The target was a Lar family restriction alleviation protein from Eubacteriales.

Target sequence: MSVKIPTICPYCGGKVIFTDSAVLYGGKSYGDIYLCTNCNASVGVHNGTRRPLGTLANSVLKLKRQEVHRVFDGWWKAQKLGHGEAYRWLAGQMKLPVHRTHIGQFDMVQCEQTIQAVYAAQTEKEAA

Starting nanobody (VHH), numbered sequentially along the chain: EVQLVESGGGLVQAGGSLRLSCVASGITFGDGNNAWYRQPPGNERDWVATIVGTITYYADSVKGRFTVSRDNAKNTLYLQMNSLEPEDTATYYCWDYDNQIWGQGTLVTVSS

The predicted pose of the binder on its target:
């Protein structure tokens, strides 16, 4: 299921526009984004489209999602899982359908839950 | 039938000023999302400034020197360029995000 196009910022209620990411980076473009004009929360798009890569994120959430990817991807690659196997496992942990299990759509709570689920899995393996 | 037409470019000495205009026909700018880009010779098109409603954004290289504005009675987007430098030499393009339309461009040459 695709992410809905954001029109109102969930953080501050500001207007969201579609624009060049150069706006955030002083002139260097990394493609197009959806941007809150009040607080600068943003999200990129699938290459060559207007489809958002995930939900709008402020700088704190962006960093947290990056941490989640590092922890989760590091773990399932070390377990020699495939990408699909890893996301099916994560869907089970998060109690979500697989097609809704996207780290780019996770809020701060879901991000922390993912990190804790990976650490718990690592601890169980060590104890066994 | 939808057109964006830029004008006001030309040859100017460093430290000089120019005002570029972009007149829309077939659409109305209104409080929409409009921008100026520029393409220096032999380089890619770079973002310069954006206006959406009353909110403006500027590239770091032009902040304090360039001002984007819009006159809705004339359906015209402006770029006031002051303290021009040779590095500002480029073809300047008007862009409308809502309709995804470029103008044809106006050449600005800044001599030292």
């Amino acid at each position: 299921m695709s992410v809905k196009i954001p029109t109102i910022c969930p953080y501050c209620g500001g207007k969201v526009i579609f624009t060049d990411s150069a706006v955030l980076y002083g002139g260097k473009s990394y493609g197009d984004i959806y941007l809150c004009t009040n607080c600068n929360a943003s999200v990129g798009v699938h290459n060559g489209t207007r489809r958002p890569l995930g939900t709008l994120a402020n700088s704190v959430l962006k960093l947290k999602r990056q941490e989640v990817h590092r922890v989760f991807d590091g773990w399932w690659k070390a377990q020699k899982l495939g990408h699909g196997e890893a996301y099916r496992w994560l869907a089970g942990q998060m109690k979500l359908p697989v097609h809704r299990t996207h780290i780019g759509q996770f809020d701060m709570v879901q991000c922390e839950q993912t990190i804790q689920a990976v650490y718990a899995a690592q601890t169980e393996k060590e104890a066994a | 039938e939808v057109q964006l037409v830029e004008s006001g470019g030309g040859l100017v000495q460093a430290g000089g000023s120019l005002r570029l205009s972009c007149v829309a026909s077939g659409i109305t700018f209104g409080d929409g999302n409009n921008a100026w880009y520029r393409q220096p010779p032999g380089n890619e098109r770079d973002w310069v400034a954006t206006i959406v409603g009353t909110i403006t954004y500027y590239a770091d290289s032009v902040k304090g020197r360039f001002t984007v504005s819009r006159d809705n009675a004339k359906n015209t987007l402006y770029l006031q360029m002051n303290s021009l430098e040779p590095e500002d030499t480029a073809t300047y393009y008007c862009w409308d995000y809502d309709n995804q339309i470029w103008g044809q461009g106006t050449l600005v040459t800044v001599s030292s």

All structures and binding outcomes here came from computational predictions, not from measurements.

The first step combined I55Q/Y97H. The binder's Ile55, in CDR2, had rested against target Thr37, while Tyr97, in CDR3, had touched target Thr19 and hydrogen-bonded to the Asp20 backbone and, through its own backbone, to Arg50. Predicted affinity decreased, and the starting design was kept. His97 lay against target Phe18 and Thr19 and bonded to Asp32, but both earlier hydrogen bonds were gone, and Gln55 only grazed Thr37. These losses may have outweighed the new contacts, including some gained elsewhere in the binder.

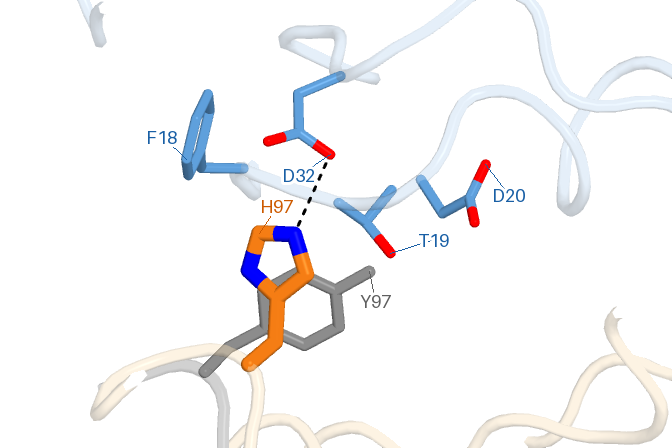
Y97H is shown with the old side chain in gray, the new one in orange, and target Phe18, Thr19, Asp20 and Asp32 in blue. Here and below, any dashes link polar atoms that lie close in one sampled model; the description keeps to bonds found in a majority of the models.

Y57W/Y97R came next, replacing the same CDR3 tyrosine along with CDR2's Tyr57, which had leaned on target Val23. Predicted affinity was essentially unchanged, so neither substitution was retained. Trp57 spread across target Ile17, Val23 and Thr37. Arg97 touched Phe18 and Thr19, bonded to the Phe18 backbone and formed a salt bridge with Asp32, but gave up the bonds to Asp20 and Arg50. Gains and losses perhaps cancelled.

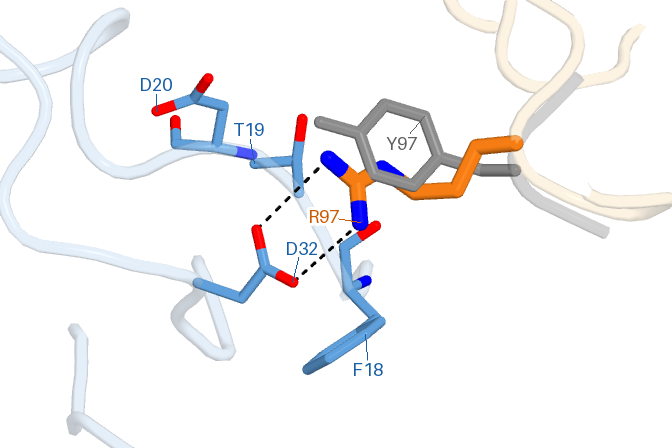
Y97R is shown beside target Phe18, Thr19, Asp20 and Asp32.

N33L/I55L altered Asn33 in CDR1, which had hydrogen-bonded to the backbone of target Phe18, and the isoleucine on target Thr37. A large decrease in predicted affinity followed. The binder could no longer be placed reliably on the target. Leucine's side chain cannot form hydrogen bonds, which made position 33 a plausible cause, though its effect was not isolated.

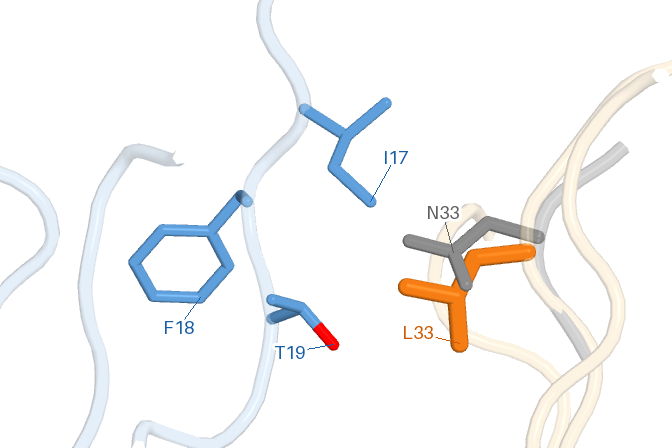
N33L is overlaid on the earlier design's pose, with target Ile17, Phe18 and Thr19.

In N33D/Y97I, the substitutions fell on the binder residues that had bonded to the target backbone at Phe18 and Asp20. Predicted affinity dropped sharply, and no dependable arrangement of the complex emerged. Aspartate resembles asparagine in shape but lacks its hydrogen-bond donor, and isoleucine has neither tyrosine's ring nor its hydroxyl, so both attachments may have suffered.

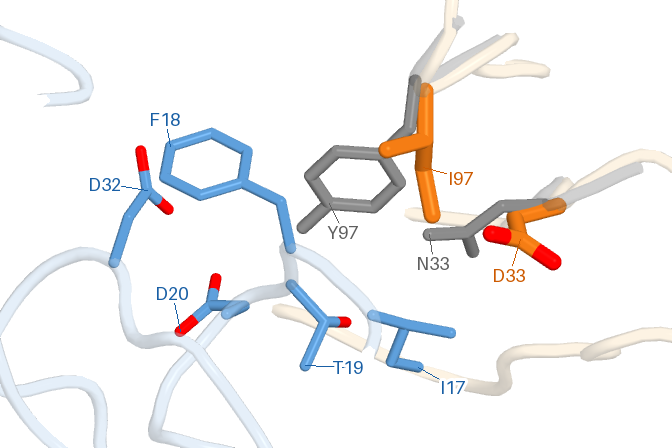
N33D/Y97I is superimposed on the earlier pose, near target Ile17, Phe18, Thr19, Asp20 and Asp32.

V52M/Y97D changed Val52 in CDR2, which had sat against target Ile17, and the tyrosine over target Thr19. The result was much lower predicted affinity, with a binding position too uncertain to read contacts from. An aspartate at 97 could have been repelled by target Asp20 and Asp32, and the longer methionine might have crowded Ile17.

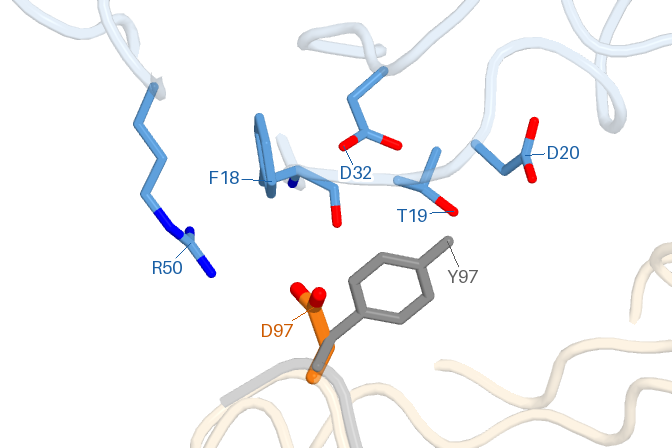
Y97D is laid onto the earlier pose among target Phe18, Thr19, Asp20, Asp32 and Arg50.

The next step, N33D/Y57V, exchanged the asparagine bonded to target Phe18 and the tyrosine resting on target Val23. Predicted affinity decreased steeply. The modelled complex was unreliable, but a small valine would probably have covered less of the hydrophobic surface around Val23, on top of any cost from losing the amide at 33.

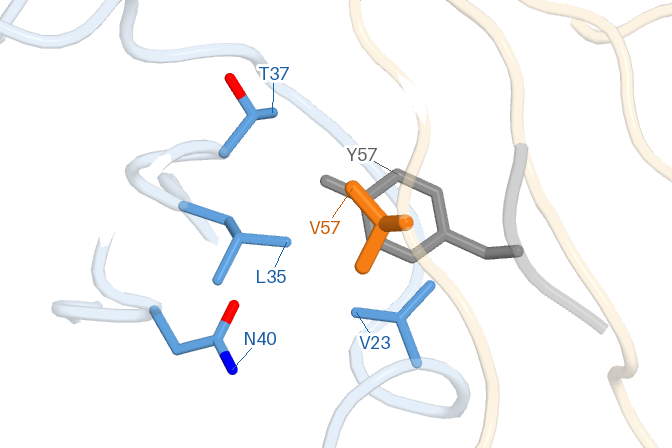
Y57V appears with target Val23, Leu35, Thr37 and Asn40.

N33R/Y57D put charges at those same two binder positions, previously the partners of target Phe18 and Val23. This pair lowered predicted affinity greatly and left the binder without a well-defined placement. Arginine may have been too long to reproduce the backbone bond, and aspartate would be costly to strip of water against a nonpolar valine.

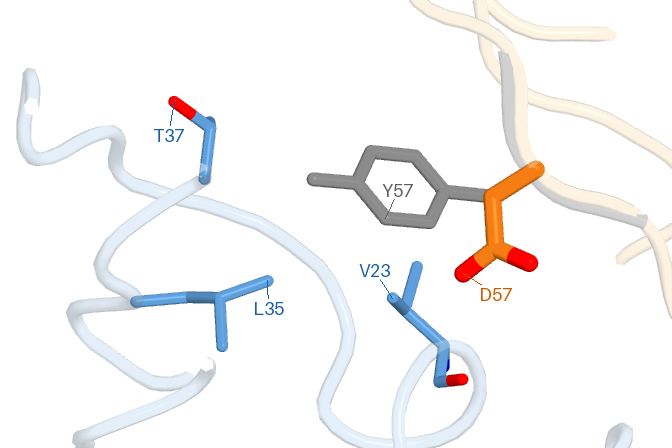
Y57D is overlaid on the earlier pose beside target Val23, Leu35 and Thr37.

N33S/Q100D replaced the asparagine at target Phe18 together with CDR3's Gln100, which had only brushed target Arg50. Predicted affinity fell far below that of the starting design, still the best design so far. No contacts could be assigned with confidence. An acid near Arg50 seemed chemically reasonable, so suspicion fell more on serine, which is polar but perhaps too short to reach the Phe18 backbone.

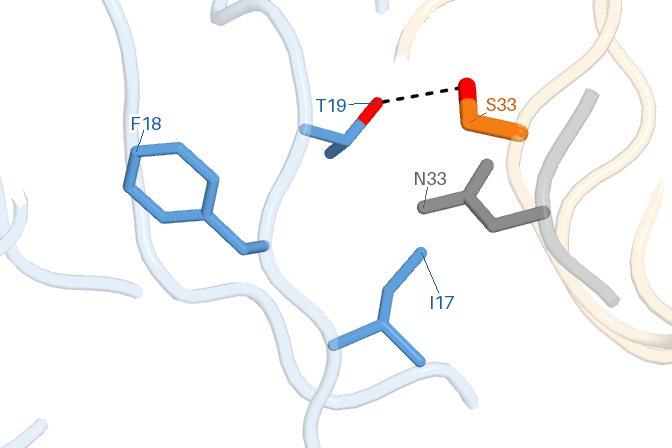
N33S is shown next to target Ile17, Phe18 and Thr19.

A59H/Q100E changed two lightly engaged binder residues: Ala59 in CDR2 had skimmed target Gly26 and Gly27, as Gln100 had Arg50. Predicted affinity increased, and this became the best design so far. His59 settled against Gly27, while Glu100 lay along Arg50 and formed a salt bridge with it. Glycine leaves a loop's backbone exposed for a ring to rest on, and glutamate adds a complementary charge while keeping glutamine's reach. Either or both could have supplied the gain.

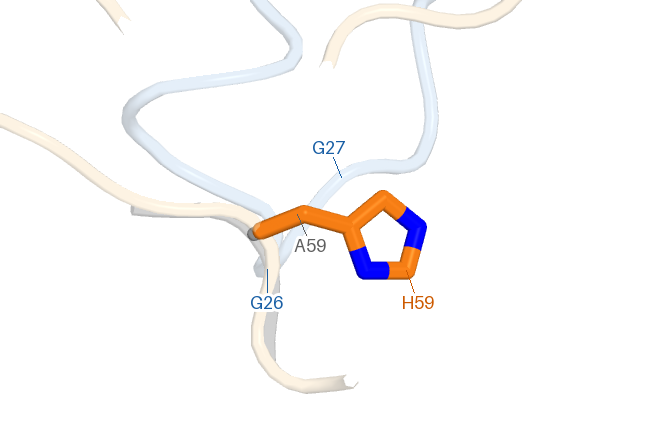
A59H is shown alongside target Gly26 and Gly27.

With His59 and Glu100 carried forward, N33R/V52L altered the binder's hydrogen bond to target Phe18 and its contact with target Ile17. There was a large loss of predicted affinity, and the binder's position became uncertain. Both new side chains were bigger than the old ones and faced the same target strand, so crowding may have compounded the loss of the asparagine.

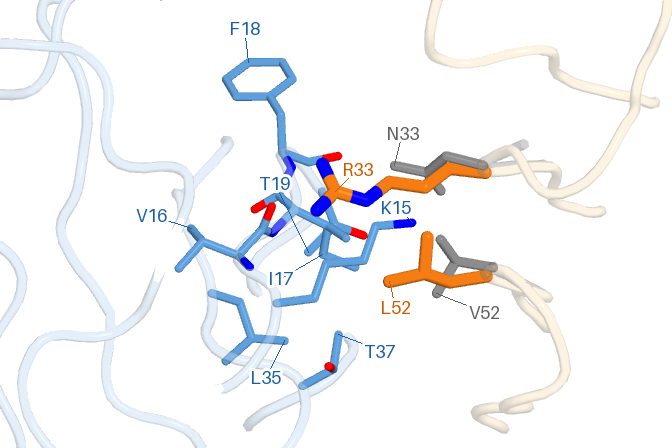
N33R/V52L is laid onto the earlier pose, with target Lys15 through Thr19, Leu35 and Thr37.

D31E/Y57L involved Asp31 in CDR1, in marginal contact with target Lys15, and the tyrosine on target Val23. Predicted affinity decreased greatly relative to the best design so far. Glu31 found no lasting partner, while Leu57 touched target Thr19 and Val23. In the binder's framework, Trp47 lost target Gly27, and Asp60 lost both its packing and its backbone hydrogen bond with target Gly26. The smaller residue at 57 may have let the binder shift away from that glycine loop.

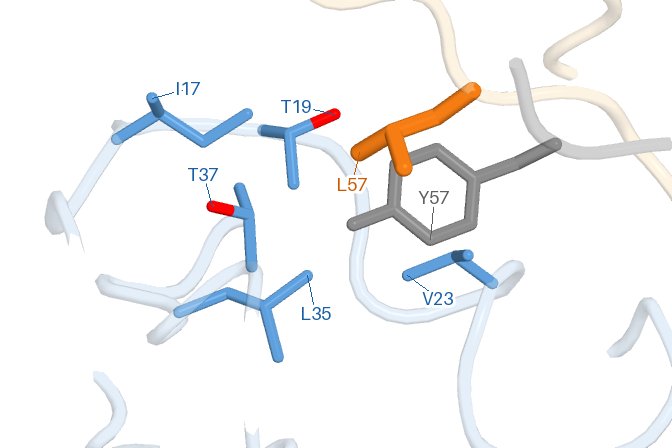
Y57L appears among target Ile17, Thr19, Val23, Leu35 and Thr37.

Y57W/Y97W exchanged two binder tyrosines. In the best design so far, Tyr57 had touched target Val23, and Tyr97 had lain on target Phe18 and Thr19 with hydrogen bonds to Asp20 and Arg50. Predicted affinity rose, and both substitutions were carried forward. Trp57 covered target Ile17, Val23, Leu35 and Thr37, a largely hydrophobic patch suited to a broad indole ring. Trp97 lost the bond to Asp20 but kept its backbone bond to Arg50 and pressed against Phe18, Thr19, Asp20 and Asp32. Wider packing was the likely benefit, although neither tryptophan was tested alone, and Y57W had brought no net gain when paired with Y97R.

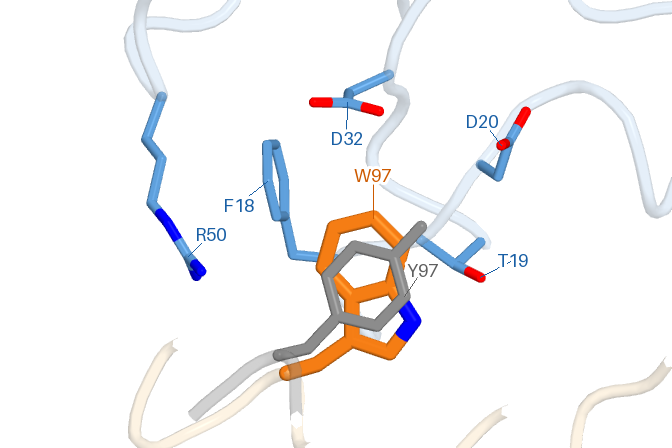
Y97W is shown with target Phe18, Thr19, Asp20, Asp32 and Arg50.

On that background, N33V/V52Q replaced the polar partner of target Phe18 and the nonpolar partner of target Ile17. Predicted affinity went down sharply, with no trustworthy binding geometry. The pair probably mismatched both sites, offering a hydrocarbon to the target's backbone and an amide to its isoleucine.

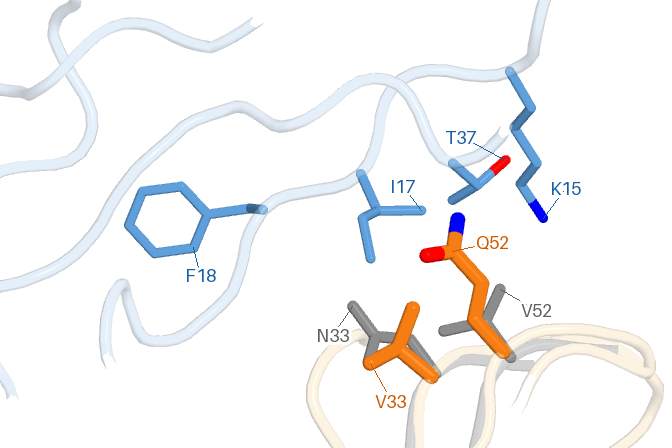
N33V/V52Q is superimposed on the earlier pose near target Lys15, Ile17, Phe18 and Thr37.

T50L/W97H changed the binder's Thr50, a CDR2 residue just within reach of target Thr19 and Val23, and the tryptophan spanning target Phe18, Thr19, Asp20 and Asp32. The decrease in predicted affinity was large, and the new contacts could not be established. Histidine offered less surface than tryptophan, and leucine may have been too bulky for the space at 50.

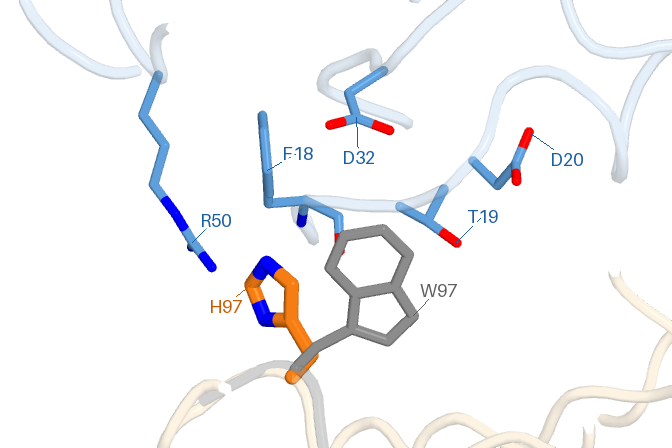
W97H is overlaid on the earlier pose with target Phe18, Thr19, Asp20, Asp32 and Arg50.

D31E/N33F lay entirely within CDR1, where Asp31 had grazed target Lys15 and Asn33 had bonded to the target's Phe18 backbone. Predicted affinity fell steeply, and the model gave no convincing placement. Phenylalanine added bulk while removing the side-chain hydrogen bond, a likely penalty, though a contribution from Glu31 could not be excluded.

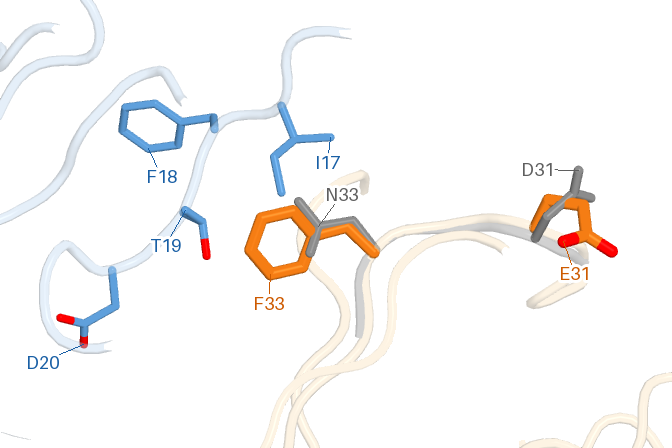
D31E/N33F is laid onto the earlier pose beside target Ile17, Phe18, Thr19 and Asp20.

I55V/W57L shortened two CDR2 side chains. Ile55 by then made only slight contact with target Thr37, whereas Trp57 covered target Ile17, Val23, Leu35 and Thr37. Predicted affinity decreased by a wide margin, and the binder's orientation was left in doubt. Leucine probably could not span the patch as the indole had, although the valine may also have mattered.

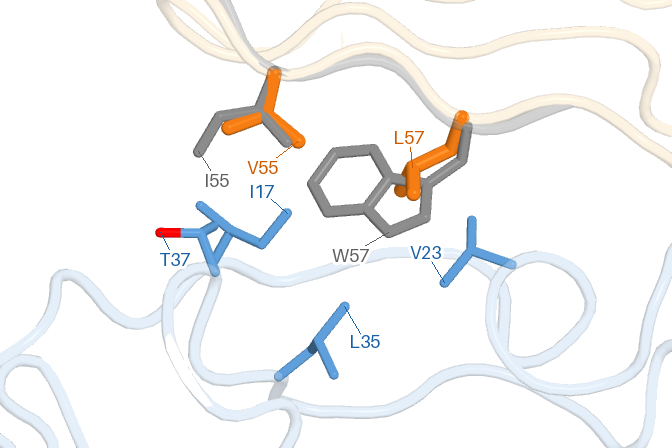
I55V/W57L is superimposed on the earlier pose with target Ile17, Val23, Leu35 and Thr37.

The best design overall carried Y57W/A59H/Y97W/Q100E. Its predicted affinity was far higher than that of the starting nanobody, and its interface was modelled with moderate confidence.

Final sequence: EVQLVESGGGLVQAGGSLRLSCVASGITFGDGNNAWYRQPPGNERDWVATIVGTITWYHDSVKGRFTVSRDNAKNTLYLQMNSLEPEDTATYYCWDWDNEIWGQGTLVTVSS

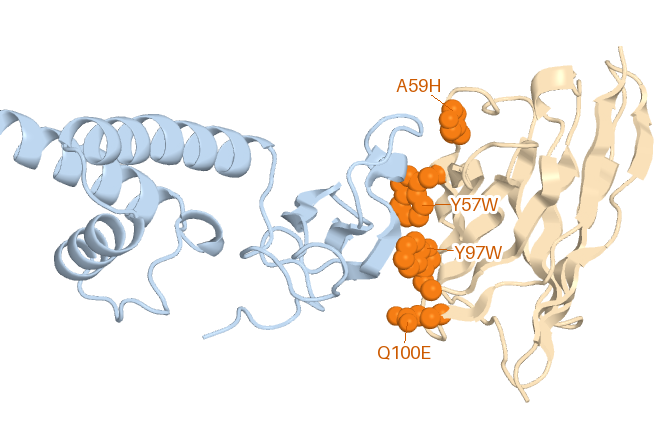
The whole final complex is shown with the target in pale blue, the binder in pale orange, and the side chains that differ from the start as orange spheres.

Against this target, the predictions favored large aromatic side chains at binder positions 57 and 97. The best pairing was two tryptophans, one over the target's Ile17, Val23 and Leu35 patch and the other along Phe18 to Asp20. They also favored histidine at 59 against target Gly27, together with glutamate at 100 opposite target Arg50. Asparagine at 33, bonded to the target's Phe18 backbone, and a compact valine at 52, on target Ile17, appeared worth keeping: every variant that replaced either had much lower predicted affinity, though each carried a second substitution. The binder's framework supplied the rest of the interface and was never varied, with Tyr37 bonded to target Asp20, Trp47 on Ala22, Val23 and Gly27, and Asp60 on Gly26.

With the same caution about paired substitutions, the predictions argued against smaller aliphatic or acidic residues at 57 and 97, histidine at 97, and leucine at 50. No variant altered at binder position 31 or 55 increased predicted affinity.